# A nanobody against a BrnT family toxin

Our target is a BrnT family toxin from Pseudomonadota, or possibly one domain of it. The site spans a helix carrying F27 and F28, strands carrying T34, H49, W65 and R67, and neighbouring loops.

The target: MIEFDPDKARLNRLKHGIDFTDVEPVFFDPRAFTTDRPWPTPRGTELRHITTGTDALGRVVTVVWTRRGTNLRLISARRPREDERKHYEEVG

The starting nanobody: EVQLAESGGGLVEPGGSLRLSCAASGRARIGVTAGWGRQAPGKQRELVATIVTGGSTNYVDSVKGRFTISRDNAKNTVYLQMNSLKPEDTAVYYCNALLRDSGGVVYESWGQGTQVTVSS

The two are predicted to dock like this:
Amino acid sequence: MIEFDPDKARLNRLKHGIDFTDVEPVFFDPRAFTTDRPWPTPRGTELRHITTGTDALGRVVTVVWTRRGTNLRLISARRPREDERKHYEEVG
Amino acid sequence: EVQLAESGGGLVEPGGSLRLSCAASGRARIGVTAGWGRQAPGKQRELVATIVTGGSTNYVDSVKGRFTISRDNAKNTVYLQMNSLKPEDTAVYYCNALLRDSGGVVYESWGQGTQVTVSS
Repeated sequence: MIEFDPDKARLNRLKHGIDFTDVEPVFFDPRAFTTDRPWPTPRGTELRHITTGTDALGRVVTVVWTRRGTNLRLISARRPREDERKHYEEVG
Repeated sequence: EVQLAESGGGLVEPGGSLRLSCAASGRARIGVTAGWGRQAPGKQRELVATIVTGGSTNYVDSVKGRFTISRDNAKNTVYLQMNSLKPEDTAVYYCNALLRDSGGVVYESWGQGTQVTVSS
């Protein structure tokens, strides 16, 4: 299941102009690519996944997410960097 | 309806190898993340390997270096190569994936499981 904090979703929309409810198709995009990033937290290191793909509105977006047991937790969604967008367009 | 089907389990001697396969049936598509879990008798199911499309694989320490997860997106299939098997690997192994059915419904799914028994 895909989950997120509603308050973080609201802040993400204000900051990046991307609604978490639009990013689900990224997780089924066969052209998507993912880079892993260890992330320090007070409870230790969390593995974060950074996936670039096409969202429900046809935009190329980059989604930061992590696995919580059997659930996917969305952390942020932003416009891709130039290198991420180019890589996505070349891989596909 | 069960839309993930595992195969490849069986009885093997310690040190042996098995390759598990998991196919999504019908029109269901495996999403960006998939994995394998296992459930030993009297224990809770645990994820042991995960894979992300176009990205990394991750393993629990007890199987790292011995198990390899892979996927074939064209065949909608996930694999687990298990080498150097130990008796403590004995469990029912379940495929896990984020699925989207033909109606566009997204859900997490587990297969029915395949028994792996490592015994002399």

Residues are numbered sequentially along each chain, without an antibody numbering scheme. Every structure and every effect on binding that we discuss is a computed prediction rather than a measurement. We compare each mutant with the baseline, the best design up to that point.

## The edge of CDR2

We begin with T53G, which is predicted to leave binding about the same. The binder's T53 makes a backbone hydrogen bond to target T34, whereas glycine only grazes that residue. Other contacts shift: binder V52 reaches target H49, for instance, while binder T33 loses its hydrogen bond to target R67. Gains and losses may cancel, and we keep threonine.

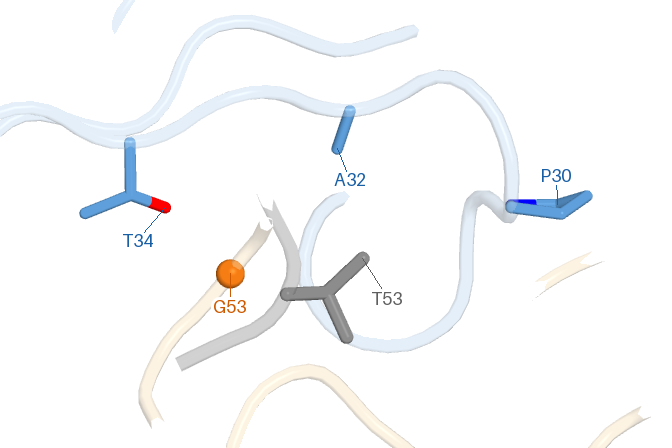
T53G beside target P30, A32 and T34, with the old side chain in gray, the new one in orange and target residues in blue. In every panel, a dashed line is a polar contact in that particular model; the description keeps to bonds found in a majority of the models.

## Around the target's helix

In CDR3, L98R is predicted to weaken binding. The leucine packs against target I2 and F28, and with arginine the model finds no reliable arrangement of the complex. A charge is probably hard to accommodate among these nonpolar side chains.

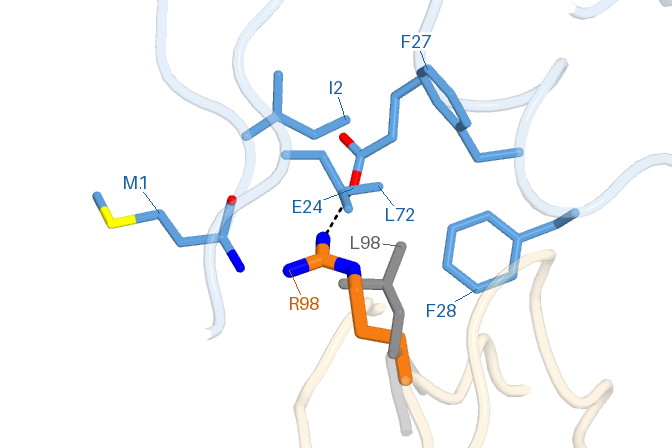
L98R with target I2, F27, F28 and L72 among its surroundings.

With the opposite charge, L98E, predicted binding is also weaker. Again the leucine's packing gives way to an uncertain pose. Since both charges have this effect, we can infer a preference for a hydrophobic residue, and leucine stays.

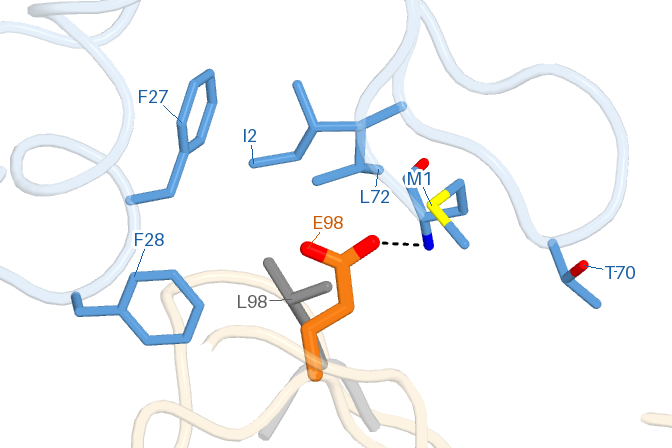
L98E near target I2, F27, F28 and L72.

The CDR1 substitution I30G is expected to reduce affinity. Isoleucine only brushes target F28, yet the glycine mutant has no dependable pose. So little contact cannot explain the result, though glycine might make the loop too flexible.

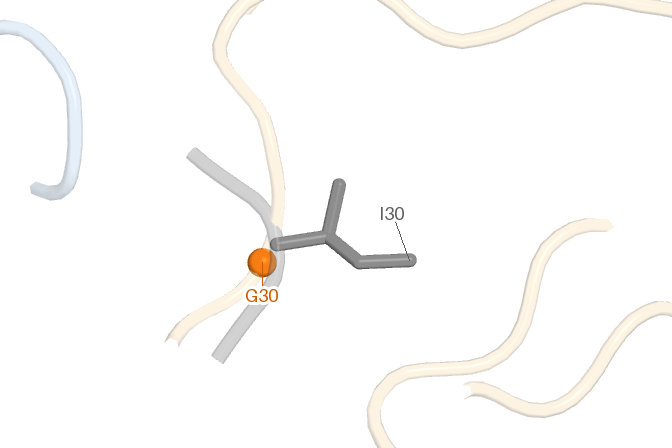
I30G, with no target residue close enough to be drawn.

## CDR3 and the target loop at T70

The E108F mutant is predicted to bind much more tightly. The binder's glutamate packs against target T70 and hydrogen-bonds to it. Phenylalanine contacts a whole patch, target W65, R67, T70, N71 and L72, and forms a backbone-to-backbone hydrogen bond with T70. Binder V106 also gains a backbone bond to target M1, while binder T33 loses its bond to target R67.

The likely lesson is that a ring can cover nonpolar surface that a carboxylate leaves unused, including the hydrocarbon parts of polar side chains. This mutant becomes the baseline.

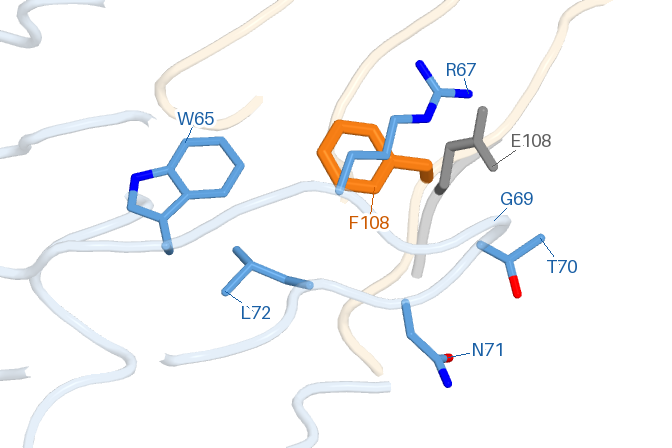
E108F among target W65, R67, T70, N71 and L72, with the old binder laid onto the new pose.

## CDR2 and target D36

For N58D, predicted binding is weaker. In this baseline the binder's N58 hydrogen-bonds to target D36, but aspartate holds no lasting contact. The substitution replaces a hydrogen-bond donor with a negative charge that D36 would probably repel, so we retain asparagine.

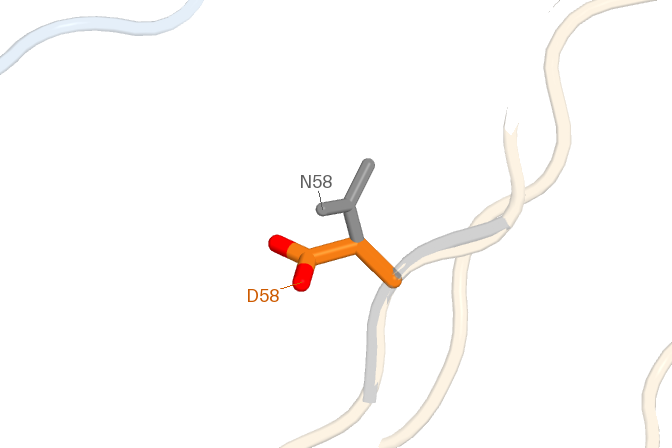
N58D, with the old binder laid onto the new pose and no target residue near enough to show.

## CDR1 and its neighbours

Together, G31D and L98F are predicted to weaken binding greatly. Binder G31 lightly touches target F27 and F28, and binder L98 now packs on target F28 and L72. The double mutant has no trustworthy pose. Aspartate brings charge near aromatic rings and phenylalanine adds bulk, but we cannot assign the result to either, and neither is kept.

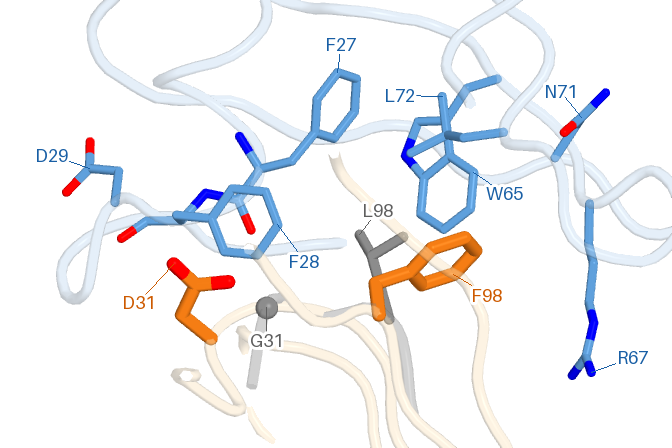
G31D and L98F near target F27, F28, W65 and L72, with the mutant laid onto the baseline's pose.

Next, I30Y is predicted to bind more weakly. Tyrosine, like isoleucine, scarcely meets target F28, so the contacts offer no explanation. With both glycine and tyrosine disfavored, isoleucine may help to shape CDR1, and it remains.

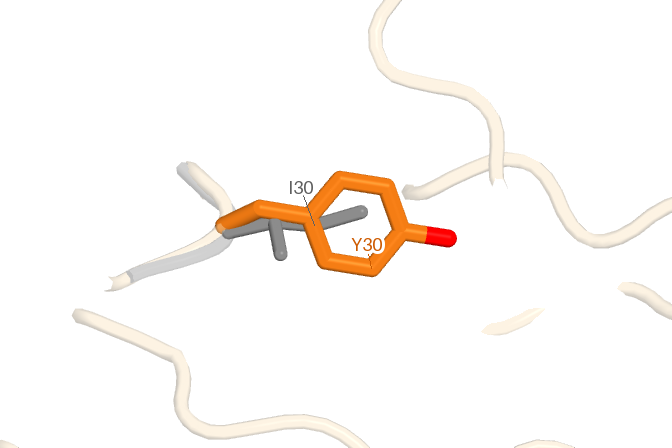
I30Y, with no target residue within drawing distance.

## Facing target H49 and W65

The substitution T33Y is expected to enhance affinity. Binder T33 packs on target W65, and tyrosine keeps that contact while extending to target H49. A larger, flat side chain plausibly fits these rings better. We carry Y33 forward.

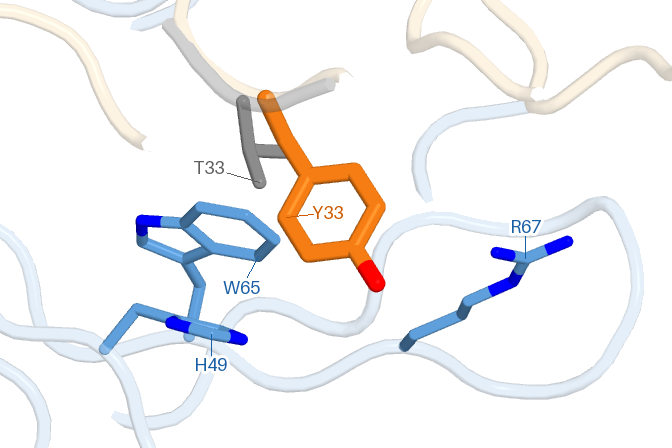
T33Y beside target H49, W65 and R67.

In CDR2, V52F is predicted to strengthen binding. Valine packs on target T34 alone, whereas phenylalanine also reaches target H49 and W65. Binder Y33 gives up its contact with H49, and CDR2 resettles: T53 loses its backbone bond to target T34 and packs on target P30, while T53 and G54 both hydrogen-bond to the backbone of target A32. The wider packing and the new bonds may both contribute, and F52 joins the baseline.

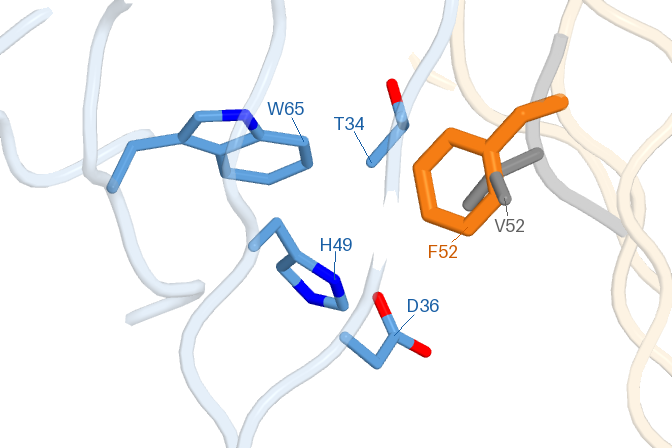
V52F against target T34, D36, H49 and W65.

## Between the helix and the strands

With V32W, predicted binding is far weaker. The binder's V32 packs against target F27, and their backbones share a hydrogen bond. Tryptophan leaves the complex without a convincing pose. Where backbones approach this closely, there is probably little room for so large a side chain, and we keep valine.

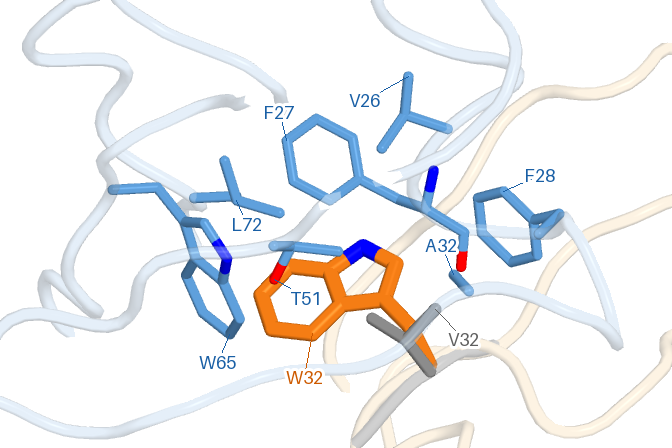
V32W near target F27, F28, T51 and W65, with the mutant laid onto the baseline's pose.

Back in CDR2, F52Y makes little difference to predicted binding. Tyrosine still packs on target T34 and W65, adds packing on target D36, and hydrogen-bonds to D36 and to target H49, which phenylalanine had packed against. The new bonds may only repay the cost of taking polar groups out of water. F52 stays.

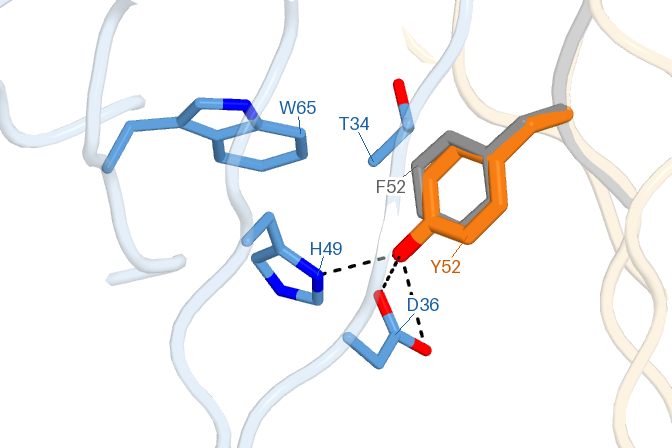
F52Y with target T34, D36, H49 and W65.

The G31W mutant is predicted to bind much more weakly. The binder's glycine makes only glancing contact with target F27 and F28, and with tryptophan no pose is well supported. Light contact need not mean spare room: glycine may permit a close approach, or a backbone shape, that tryptophan cannot. We leave it in place.

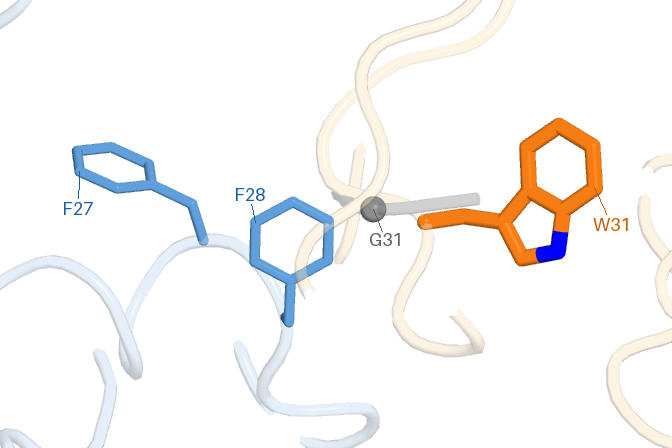
G31W next to target F27 and F28, with the mutant laid onto the baseline's pose.

## Along the strands and the T70 loop

The pair Y33F and Y107Q is expected to enhance affinity. In CDR3, Y107 only skims target M1 and T70, while glutamine packs on T70. In CDR1, Y33 packs on target W65, but phenylalanine merely brushes target R67, and binder S56 loses a hydrogen bond to the backbone of target T34. These mixed changes do not clearly explain the result, and neither substitution is tested alone. Both enter the baseline.

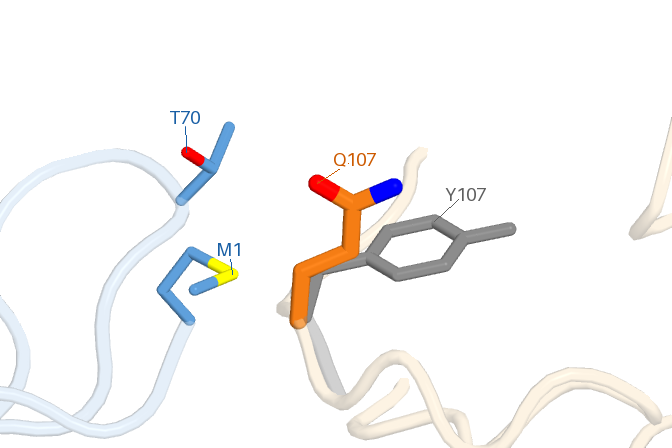
Y107Q beside target M1 and T70.

The substitution F52T is predicted to weaken binding. Threonine retains target T34 but loses the ring's packing on target H49 and W65, and binder T53 loses its bond to the backbone of target A32. Binder F33 picks up H49 and W65, apparently without making up the difference. Valine, threonine, phenylalanine and tyrosine together suggest that position 52 prefers a ring, so F52 is retained.

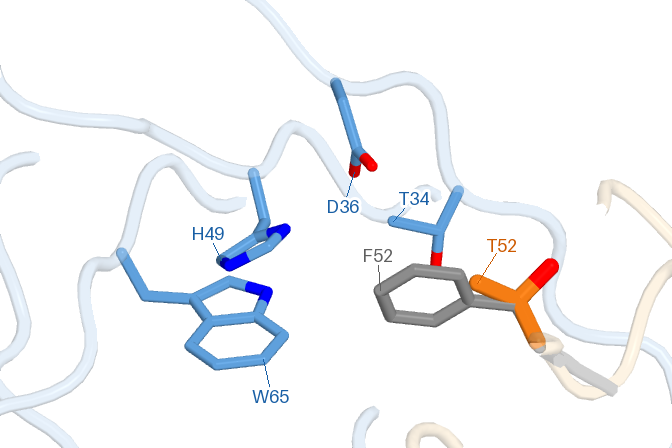
F52T facing target T34, D36, H49 and W65.

## Target F27, E24 and R67

Combining V32H with R100L is expected to reduce affinity sharply. Histidine preserves valine's contacts with target F27, adds packing on target A32, F33, T34 and T51, and hydrogen-bonds to T34. In CDR3, leucine keeps arginine's packing on target F28 but loses its salt bridge to target E24. Binder T53 also loses its bond to target A32.

The extra contacts, then, do not bring tighter predicted binding. Crowding at position 32, the missing salt bridge or both could be responsible, and we adopt neither substitution.

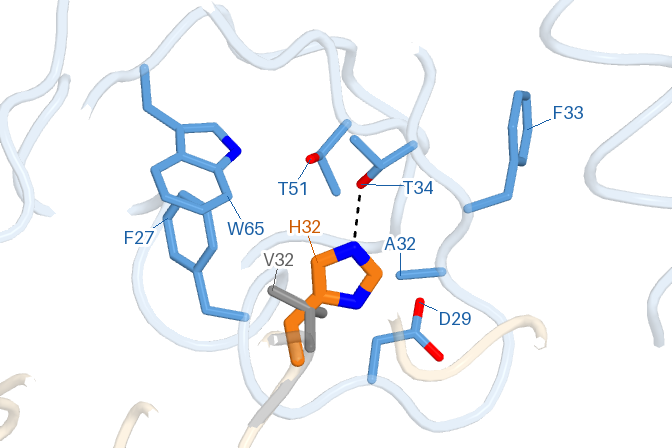
V32H among target F27, A32, F33, T34 and T51.

With N96Q in CDR3, predicted binding is essentially unchanged. Both amides hydrogen-bond to target R67, so the extra length seems to be tolerated without adding anything. We keep asparagine.

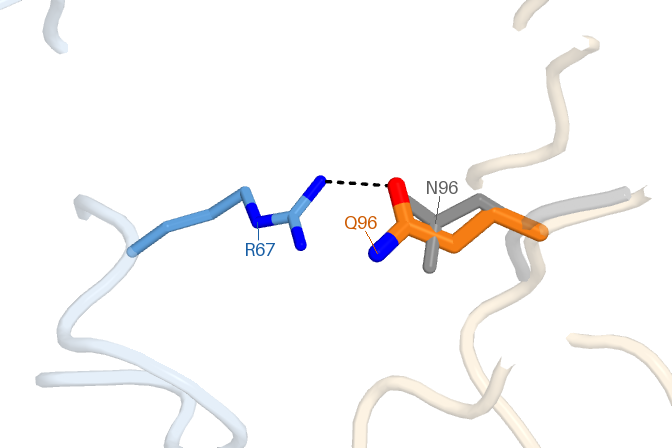
N96Q beside target R67.

## What the target wants

The best design is the baseline set by Y33F and Y107Q. It differs from the start by T33F, V52F, Y107Q and E108F, and is predicted to bind much more tightly, with a confidently modelled interface.

Its sequence: EVQLAESGGGLVEPGGSLRLSCAASGRARIGVFAGWGRQAPGKQRELVATIFTGGSTNYVDSVKGRFTISRDNAKNTVYLQMNSLKPEDTAVYYCNALLRDSGGVVQFSWGQGTQVTVSS

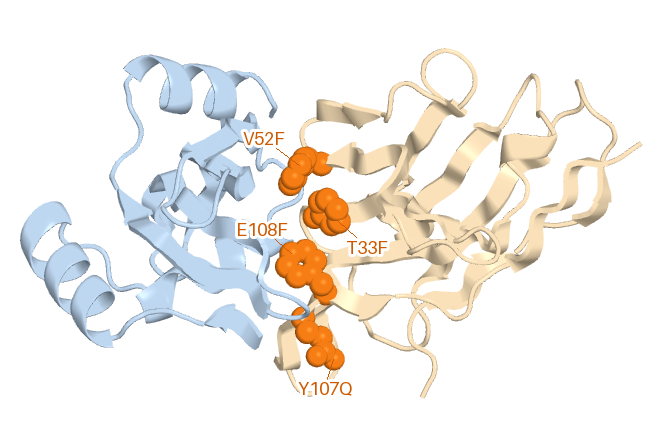
The whole final complex, with the target in pale blue, the binder in pale orange and the side chains that differ from the start as orange spheres.

The predictions favor aromatic rings around target W65. Binder F108, the largest single predicted gain, covers the patch from W65 to L72, while phenylalanine or tyrosine at binder position 52 spans target T34 and W65. Tyrosine is favored over threonine at binder position 33, and phenylalanine there is supported only together with Q107.

Against the target's helix, the predictions favor keeping binder G31, a compact V32 and a hydrophobic L98, along with I30 behind them. Polar contacts complete the modelled interface: an amide at binder position 96 meets target R67, binder R100 pairs with target E24, and the backbones of binder V32, G54, V106 and F108 bond to the target's backbone.

They argue against either charge at binder position 98, aspartate at 58, threonine at 52, glycine or tyrosine at 30, and tryptophan at 31 or 32. Added bulk is favored near the target's strands, while the surface facing its helix appears to leave little room for it.